# Designing a minibinder against an MmcB-related protein

How does a helix hold on to a surface where greasy side chains and negative charges lie side by side? That is the problem posed by this site on an alphaproteobacterial protein related to the DNA repair protein MmcB. Its strands present isoleucine, leucine and histidine, while the neighbouring loops carry aspartates, which are costly to take out of water.

Here is the target: MDTSPAVAAKITAAKITAATARLFHQMGDASLSEFTLKSGRRVDLITLSRDQHICVIEVKSSLADFTSDKKWPEYLEWADRFYFAVADDFPLDRLPDETVCGLIITDGFDAHILREAPIRRLAGQRRSHLIRRLAYAAMMRLSFDQVNP

And here is the starting design, a minibinder of 72 residues: MRLSRRERRFFDRFFALLREALRRALQAFERAFRRSPDRRSSRARRAFQEAILLHFRVSRPIRSLEERVRRL

This is the structural model for those sequences.
Amino acid sequence: MDTSPAVAAKITAAKITAATARLFHQMGDASLSEFTLKSGRRVDLITLSRDQHICVIEVKSSLADFTSDKKWPEYLEWADRFYFAVADDFPLDRLPDETVCGLIITDGFDAHILREAPIRRLAGQRRSHLIRRLAYAAMMRLSFDQVNP
Amino acid sequence: MRLSRRERRFFDRFFALLREALRRALQAFERAFRRSPDRRSSRARRAFQEAILLHFRVSRPIRSLEERVRRL
Repeated sequence: MDTSPAVAAKITAAKITAATARLFHQMGDASLSEFTLKSGRRVDLITLSRDQHICVIEVKSSLADFTSDKKWPEYLEWADRFYFAVADDFPLDRLPDETVCGLIITDGFDAHILREAPIRRLAGQRRSHLIRRLAYAAMMRLSFDQVNP
Repeated sequence: MRLSRRERRFFDRFFALLREALRRALQAFERAFRRSPDRRSSRARRAFQEAILLHFRVSRPIRSLEERVRRL
């Protein structure tokens, strides 16, 4: 079987993350990649809307990436909505069903929400804590660019 | 550079228009899907998934061609 260069040029996690961030930005939401939760866990992407709705998105670049990850259920309590973001060739039936998570599919350039995530509303105290940490992290990244041009 | 500045502006506009047309077609499908009373059915969700996948399949060679033209 011919294993063309297109198969060898599989969409990277970085491309999936960037396309997903652009999708949320187009919807008016801010985002940070590689954000560390209070628990010490690093999420691939976290978003914040104007009305303080928080999404966490885990990027899976391959099925092996998903099947080896036993930690993703921990993220469910850290967001109002939780999504997996995957490439267009990912076997979607291997991901948890609609009662657990939403789905975002991408070709590395555009991204679309195929399935909306169920809402698990954050408690007000955890929401306020997350927003404070997001603000500090975002401002530190911006100030770093300002002092390191 | 093999293309003139006028030729390059033409192809940039052509590809921008093509991408916009494809984007609008998918957006129209998505709006119809989300307004549909059967949008939660497996068939409707599968059709929407297939529309997204078709959009990716069509967009990929167009981006490849645009990149080749940009190198001229």

All the structures and outcomes that follow are computed predictions, and real binding may differ.

The binder uses mainly its second helix. Its Phe48, Gln49, Ile52, Leu53 and Phe56 lie against the target, while Arg45, Arg60 and Arg63 pair with the target's Glu98, Asp88 and Asp107, respectively. Every target residue we meet is numbered 88 or higher, and lower numbers belong to the binder. Each variant is made from the best design so far, the incumbent, and is judged against it.

1. We begin with Ile52Val + Phe56Ala, both in the second helix. Ile52 touches the target's Ile105 and His112, and Phe56 nestles among Asp88, Ile105, Thr106, Asp107, Asp110 and His112. Predicted affinity decreases, so the starting design stays. The binder shifts, with valine meeting His112 and Leu114 and alanine only grazing Asp88 and Asp107. Losing the ring probably leaves a gap, though either change could contribute.

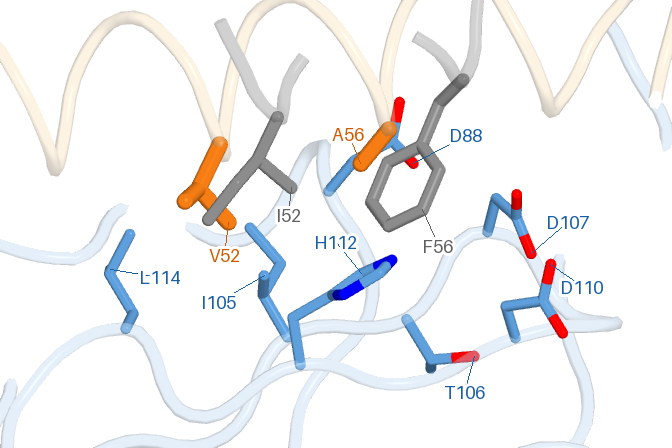
Ile52Val + Phe56Ala, with old side chains in gray, new ones in orange, and target residues including Ile105, His112 and Leu114 in blue. In every panel, a dashed line is a polar contact in that particular model; some don't hold up in repeat predictions, and the text doesn't count them.

2. Next comes Phe56Arg + Arg63Leu. Phe56 covers the patch around the target's Ile105, while Arg63, two turns along, forms a salt bridge with Asp107 and leans on Phe109. The modelled interaction gets much weaker. No reliable bound arrangement emerges, so we have no new contacts to inspect and cannot divide the blame.

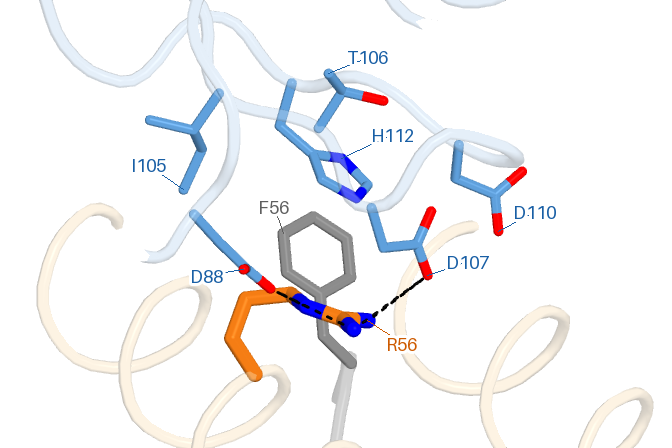
Phe56Arg, shown with target residues including Asp88, Ile105 and His112.

3. Phe56Trp enlarges the ring that sits against the target's Ile105, Asp110 and His112. Here predicted affinity decreases. Tryptophan keeps most of the old neighbours but loses Asp110, and the binder's Arg45 now touches the target's Arg115. The larger indole may simply fit this space less well.

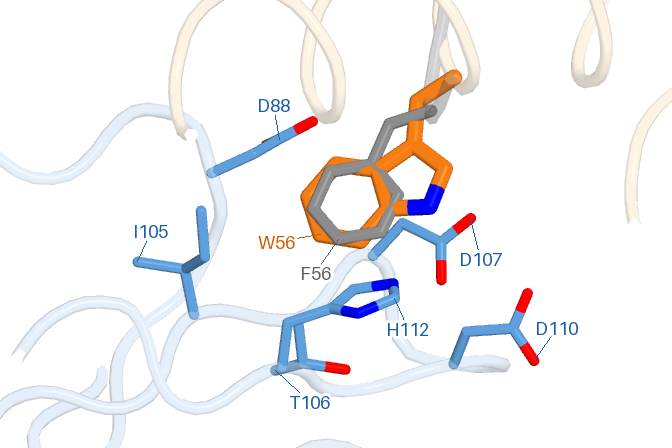
Phe56Trp among target residues including Ile105, Asp110 and His112.

4. Arg45Glu + Arg63Trp replaces the arginines that pair with the target's Glu98 and Asp107, far apart along the second helix. The result is a weaker modelled interaction. Glu45 finds no lasting partner, while Trp63 hydrogen-bonds to Asp107 and rests against Phe109. The binder moves and gains contacts, including a salt bridge from Arg23 to the target's Asp110, but these apparently do not repay the lost charge pairs.

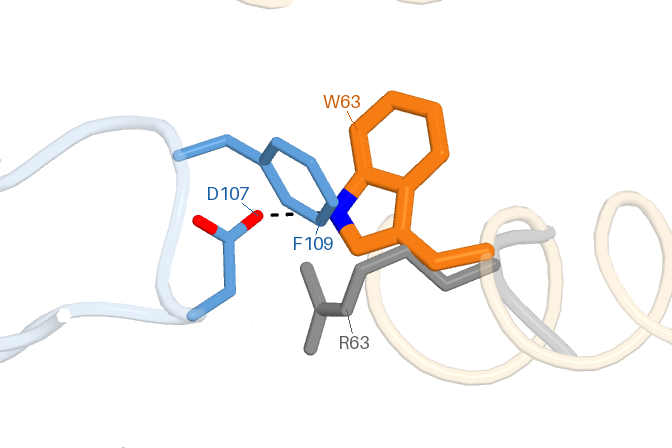
Arg63Trp beside the target's Asp107 and Phe109, with the old binder overlaid on the new pose.

5. With Phe56Met, a flexible chain takes the place of the ring lying on the target's Ile105 and His112. Predicted affinity decreases. Methionine reaches much the same patch, apart from Asp110, but Phe48 lets go of the target's Leu114 and Leu53 of Asp88. Hydrophobic character alone seems an incomplete substitute for a flat, rigid ring.

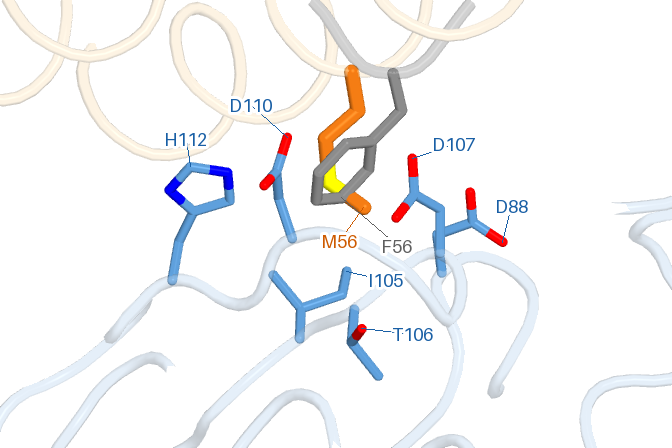
Phe56Met, with target residues including Asp88, Ile105 and Asp110.

6. Arg63Phe puts a plain aromatic ring where arginine meets the target's Asp107 and Phe109. Predicted affinity decreases sharply, and the binder can no longer be placed with confidence. A phenyl ring might suit Phe109, but it offers the aspartate neither a charge nor a hydrogen bond, which is the likely trouble.

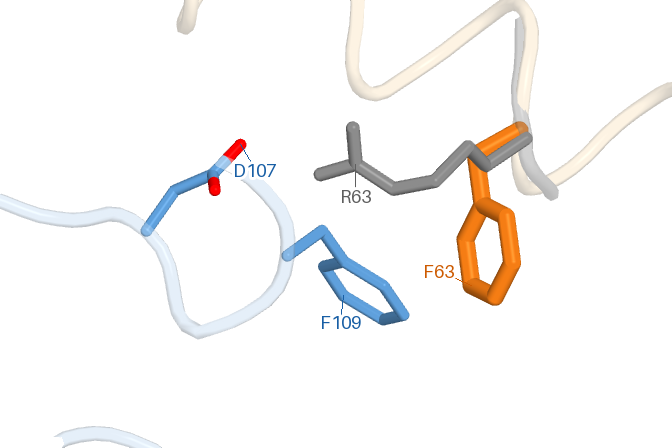
Arg63Phe near the target's Asp107 and Phe109, with the variant superimposed on the earlier design's pose.

7. Now consider Arg45Gln + Ile52Pro. Arg45 pairs with the target's Glu98, and Ile52 lies against Ile105 and His112. The modelled interaction gets weaker. Glutamine makes no stable contact, and proline keeps His112 but loses Ile105. Proline also lacks the backbone NH that a helix relies on, so strain may add to the cost, although the two changes cannot be separated.

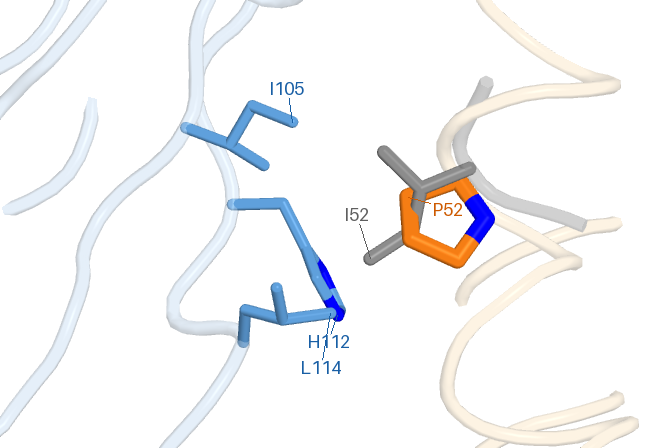
Ile52Pro with the target's Ile105, His112 and Leu114.

8. Arg63Trp, this time alone, replaces the partner of the target's Asp107 and Phe109. Predicted affinity decreases. Tryptophan touches both and hydrogen-bonds to Asp107, while the binder shifts and Arg45 parts from Glu98. The indole NH may explain why tryptophan costs less than phenylalanine: it can still donate to the carboxylate, even without a charge.

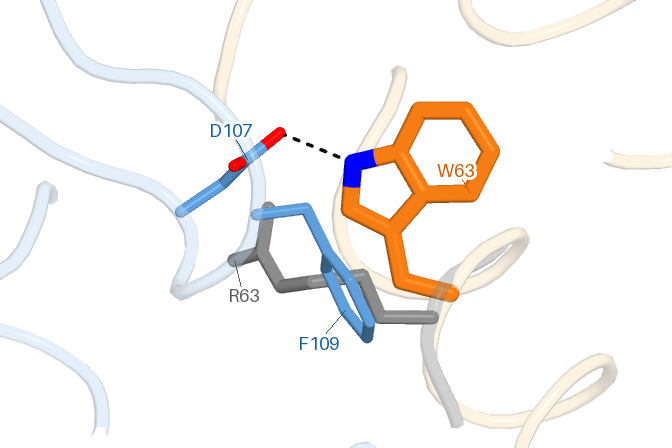
Arg63Trp and the target's Asp107 and Phe109, with the old binder superimposed on the new pose.

9. Phe56Gln brings a polar amide to the spot where the ring covers the target's Ile105 and Thr106. The modelled interaction becomes far weaker, with no dependable placement of the binder. Methionine is similar in size and costs less, which suggests that this position needs nonpolar surface.

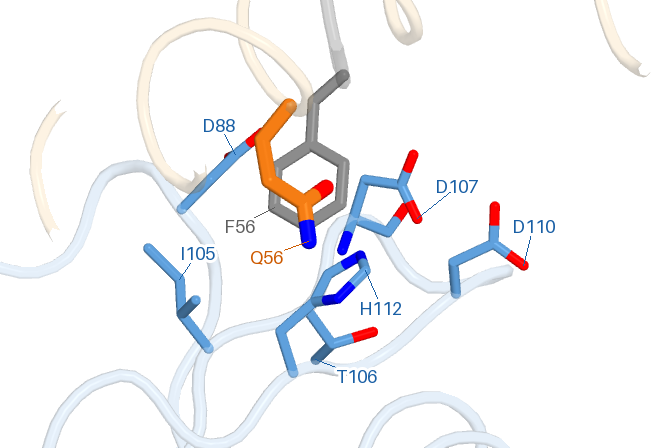
Phe56Gln alongside target residues including Ile105, Thr106 and His112.

10. Phe56Arg by itself puts a positive charge where the ring touches the target's Asp88, Asp107 and Asp110 as well as Ile105. We see a large decrease in predicted affinity, and no trustworthy complex. This change is therefore damaging even without Arg63Leu. Presumably the nearby acids cannot compensate for the loss of nonpolar packing.

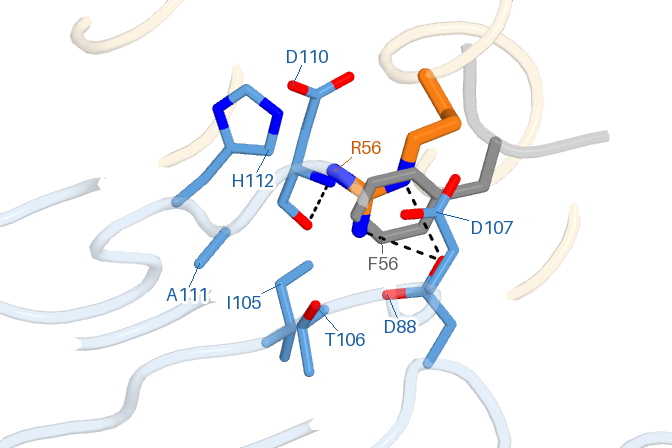
Phe56Arg with target residues including Asp88, Ile105, Asp107 and Asp110.

11. Arg63Lys exchanges one cation for another beside the target's Asp107 and Phe109, both of which arginine touches. The modelled interaction gets weaker, and the starting design is still the incumbent. Lysine keeps the salt bridge but loses Phe109, and some packing elsewhere on the helix goes too. Arginine's broad guanidinium group seems able to serve the acid and the ring at once.

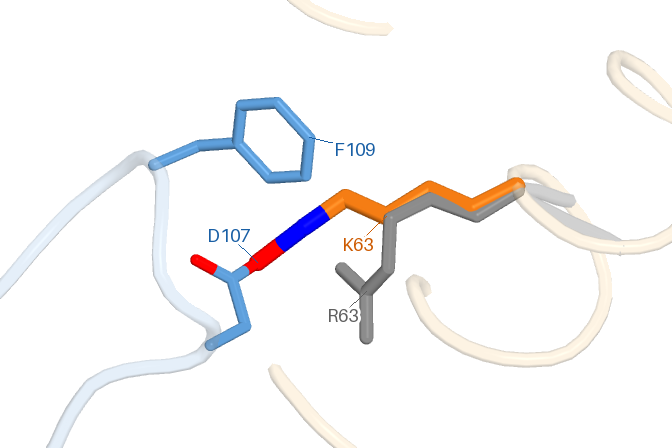
Arg63Lys by the target's Asp107 and Phe109, with the old binder overlaid on the new pose.

12. His55Tyr alters a second-helix residue that only brushes the target's Asp110 and His112. Predicted affinity increases, and this variant becomes the incumbent. Tyrosine lies against Asp110 and hydrogen-bonds to it. The binder resettles, so that Arg63 also pairs with Asp110 and Gln49 bonds to the backbone of Leu114, while the link from Arg45 to Glu98 and some packing are lost. The longer reach of the phenol probably turns a marginal position into a useful one.

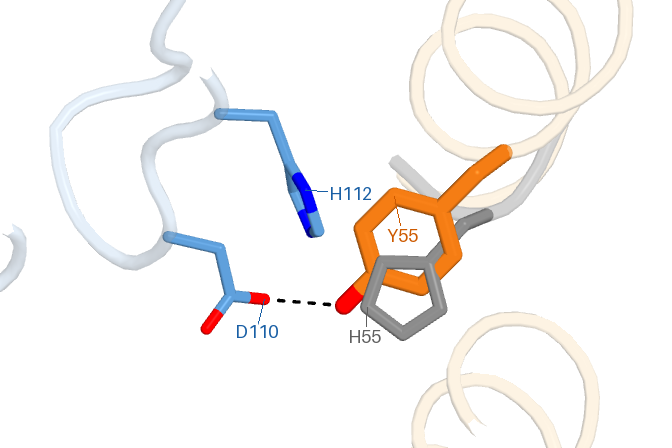
His55Tyr next to the target's Asp110 and His112.

13. With Tyr55 carried forward, we turn to Glu30Asp + Arg63Ile. Glu30, in the first helix, skims the target's His112, and Arg63 bridges Asp107 and Asp110 while touching Phe109. The modelled interaction gets much weaker. Asp30 has no lasting contact, isoleucine touches Asp107 and Phe109 without any charge pairing, and Tyr55 and Phe56 no longer lie against Asp110. Earlier results make the missing arginine the likelier cause, though it is not isolated here.

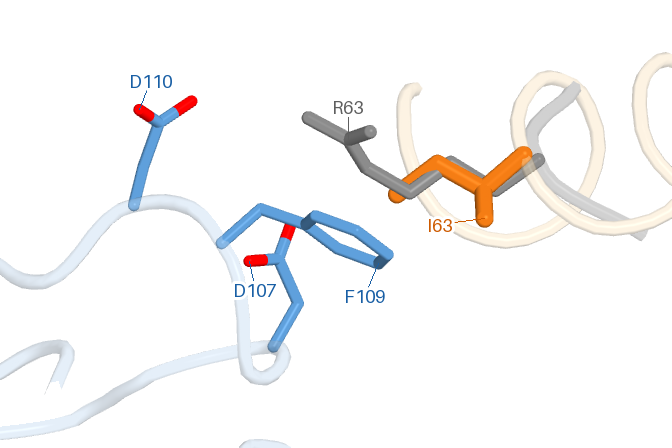
Arg63Ile with the target's Asp107, Phe109 and Asp110.

14. In Gln49His + Ser59Phe, both changes fall on the second helix. Gln49 touches the target's Leu114 and bonds to its backbone, while Ser59 scarcely reaches Asp107. Predicted affinity decreases steeply, and the binder's position becomes uncertain. A bulky ring might crowd the aspartate, or histidine might fit poorly by Leu114, but there are no contacts to settle it.

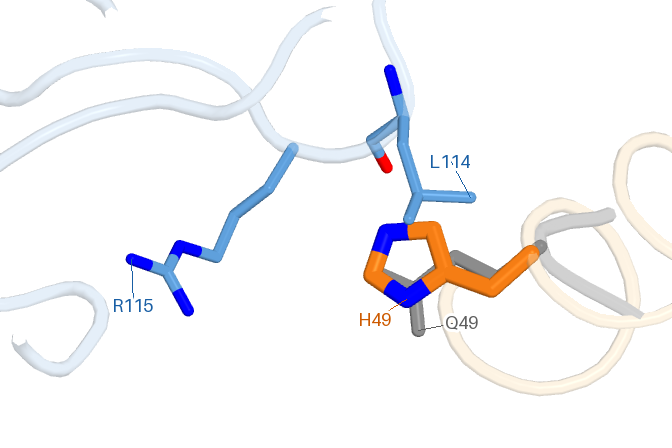
Gln49His near the target's Leu114 and Arg115.

15. Phe56Glu places a carboxylate where the ring meets the target's Ile105 and the surrounding aspartates. A far weaker modelled interaction follows, without a credible bound structure. Glutamate probably pays twice, giving up nonpolar packing and bringing negative charge to an already acidic patch.

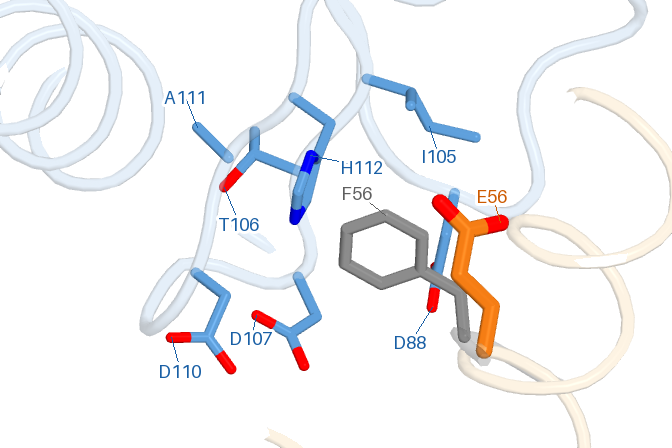
Phe56Glu among target residues including Asp88, Asp107 and Asp110, with the variant overlaid on the earlier design's pose.

16. Glu30Gln + Phe56Tyr alters both the residue that skims the target's His112 and the ring set among Ile105, Asp110 and their neighbours. The modelled interaction gets stronger, and both changes pass into the new incumbent. Tyr56 keeps the old ring's contacts and adds hydrogen bonds to His112 and to the backbone of Ile105, Asp110 and Ala111. Tyr55 now touches His112 as well, though Gln49 loses its backbone bond. Since Gln30 remains peripheral, the added hydroxyl is the more plausible source of the gain, but neither change is tested alone.

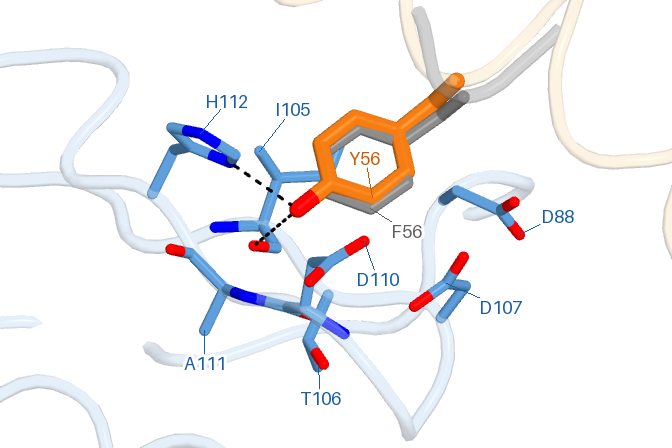
Phe56Tyr with target residues including Ile105, Asp110, Ala111 and His112.

17. Gln49Glu + Ser59Arg introduces charges where glutamine rests on the target's Leu114 and serine just reaches Asp107. Predicted affinity decreases, and the incumbent stands. Glu49 still touches Leu114, and Arg59 forms salt bridges with Asp107 and Asp110, but Arg63 loses its bridge to Asp110. The arginines may be competing for the same acids, or a carboxylate may sit uneasily against leucine.

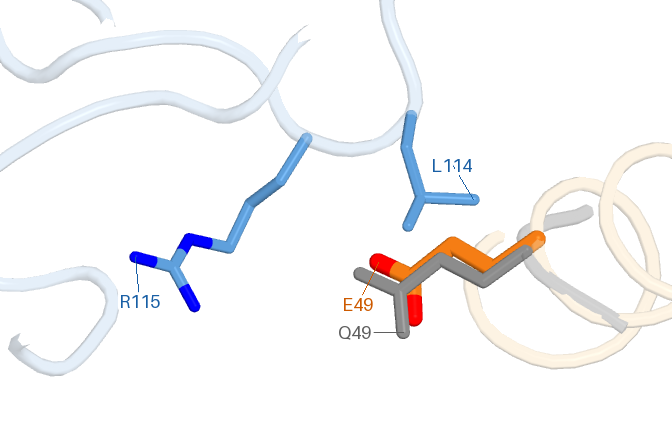
Gln49Glu beside the target's Leu114 and Arg115.

The best design overall is therefore variant 16, which carries Glu30Gln + His55Tyr + Phe56Tyr and has a much higher predicted affinity than the start.

Its sequence is: MRLSRRERRFFDRFFALLREALRRALQAFQRAFRRSPDRRSSRARRAFQEAILLYYRVSRPIRSLEERVRRL

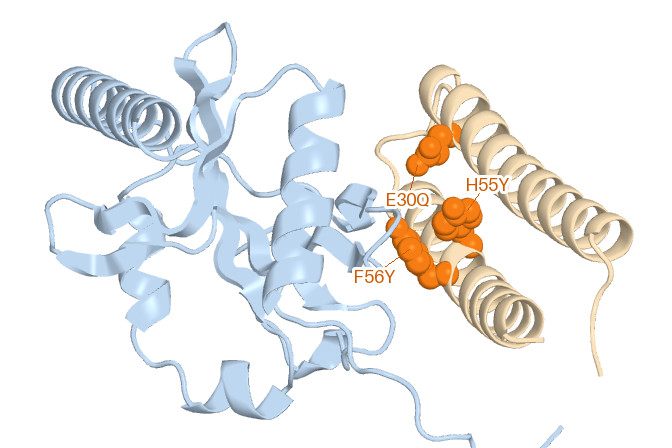
The whole final complex, with the target in pale blue, the binder in pale orange, and the side chains from Glu30Gln, His55Tyr and Phe56Tyr as orange spheres.

So what does this target want from a binder? The predictions favor side chains that combine packing with polar bonding, above all at binder positions 55, 56 and 63. At 56 they favor a six-membered aromatic ring, with tyrosine in the best design covering the target's Ile105 and bonding to the nearby backbone. At 55 they favor tyrosine, which reaches Asp110, and at 63 arginine, which engages Asp107, Asp110 and Phe109 together. Around this core, the binder's Leu26, Gln49, Ile52 and Leu53 cover the target's His112 and Leu114, Arg23 pairs with Asp110, and Arg60 pairs with Asp88 and Asp89.

The predictions argue most strongly against a charged residue or glutamine at 56 and a purely hydrocarbon side chain at 63. Even closer substitutes fall short, whether tryptophan or methionine at 56 or lysine at 63. More tentatively, because the evidence comes from paired changes, they discourage valine or proline at 52, replacing the glutamine at 49, and adding bulk at 59.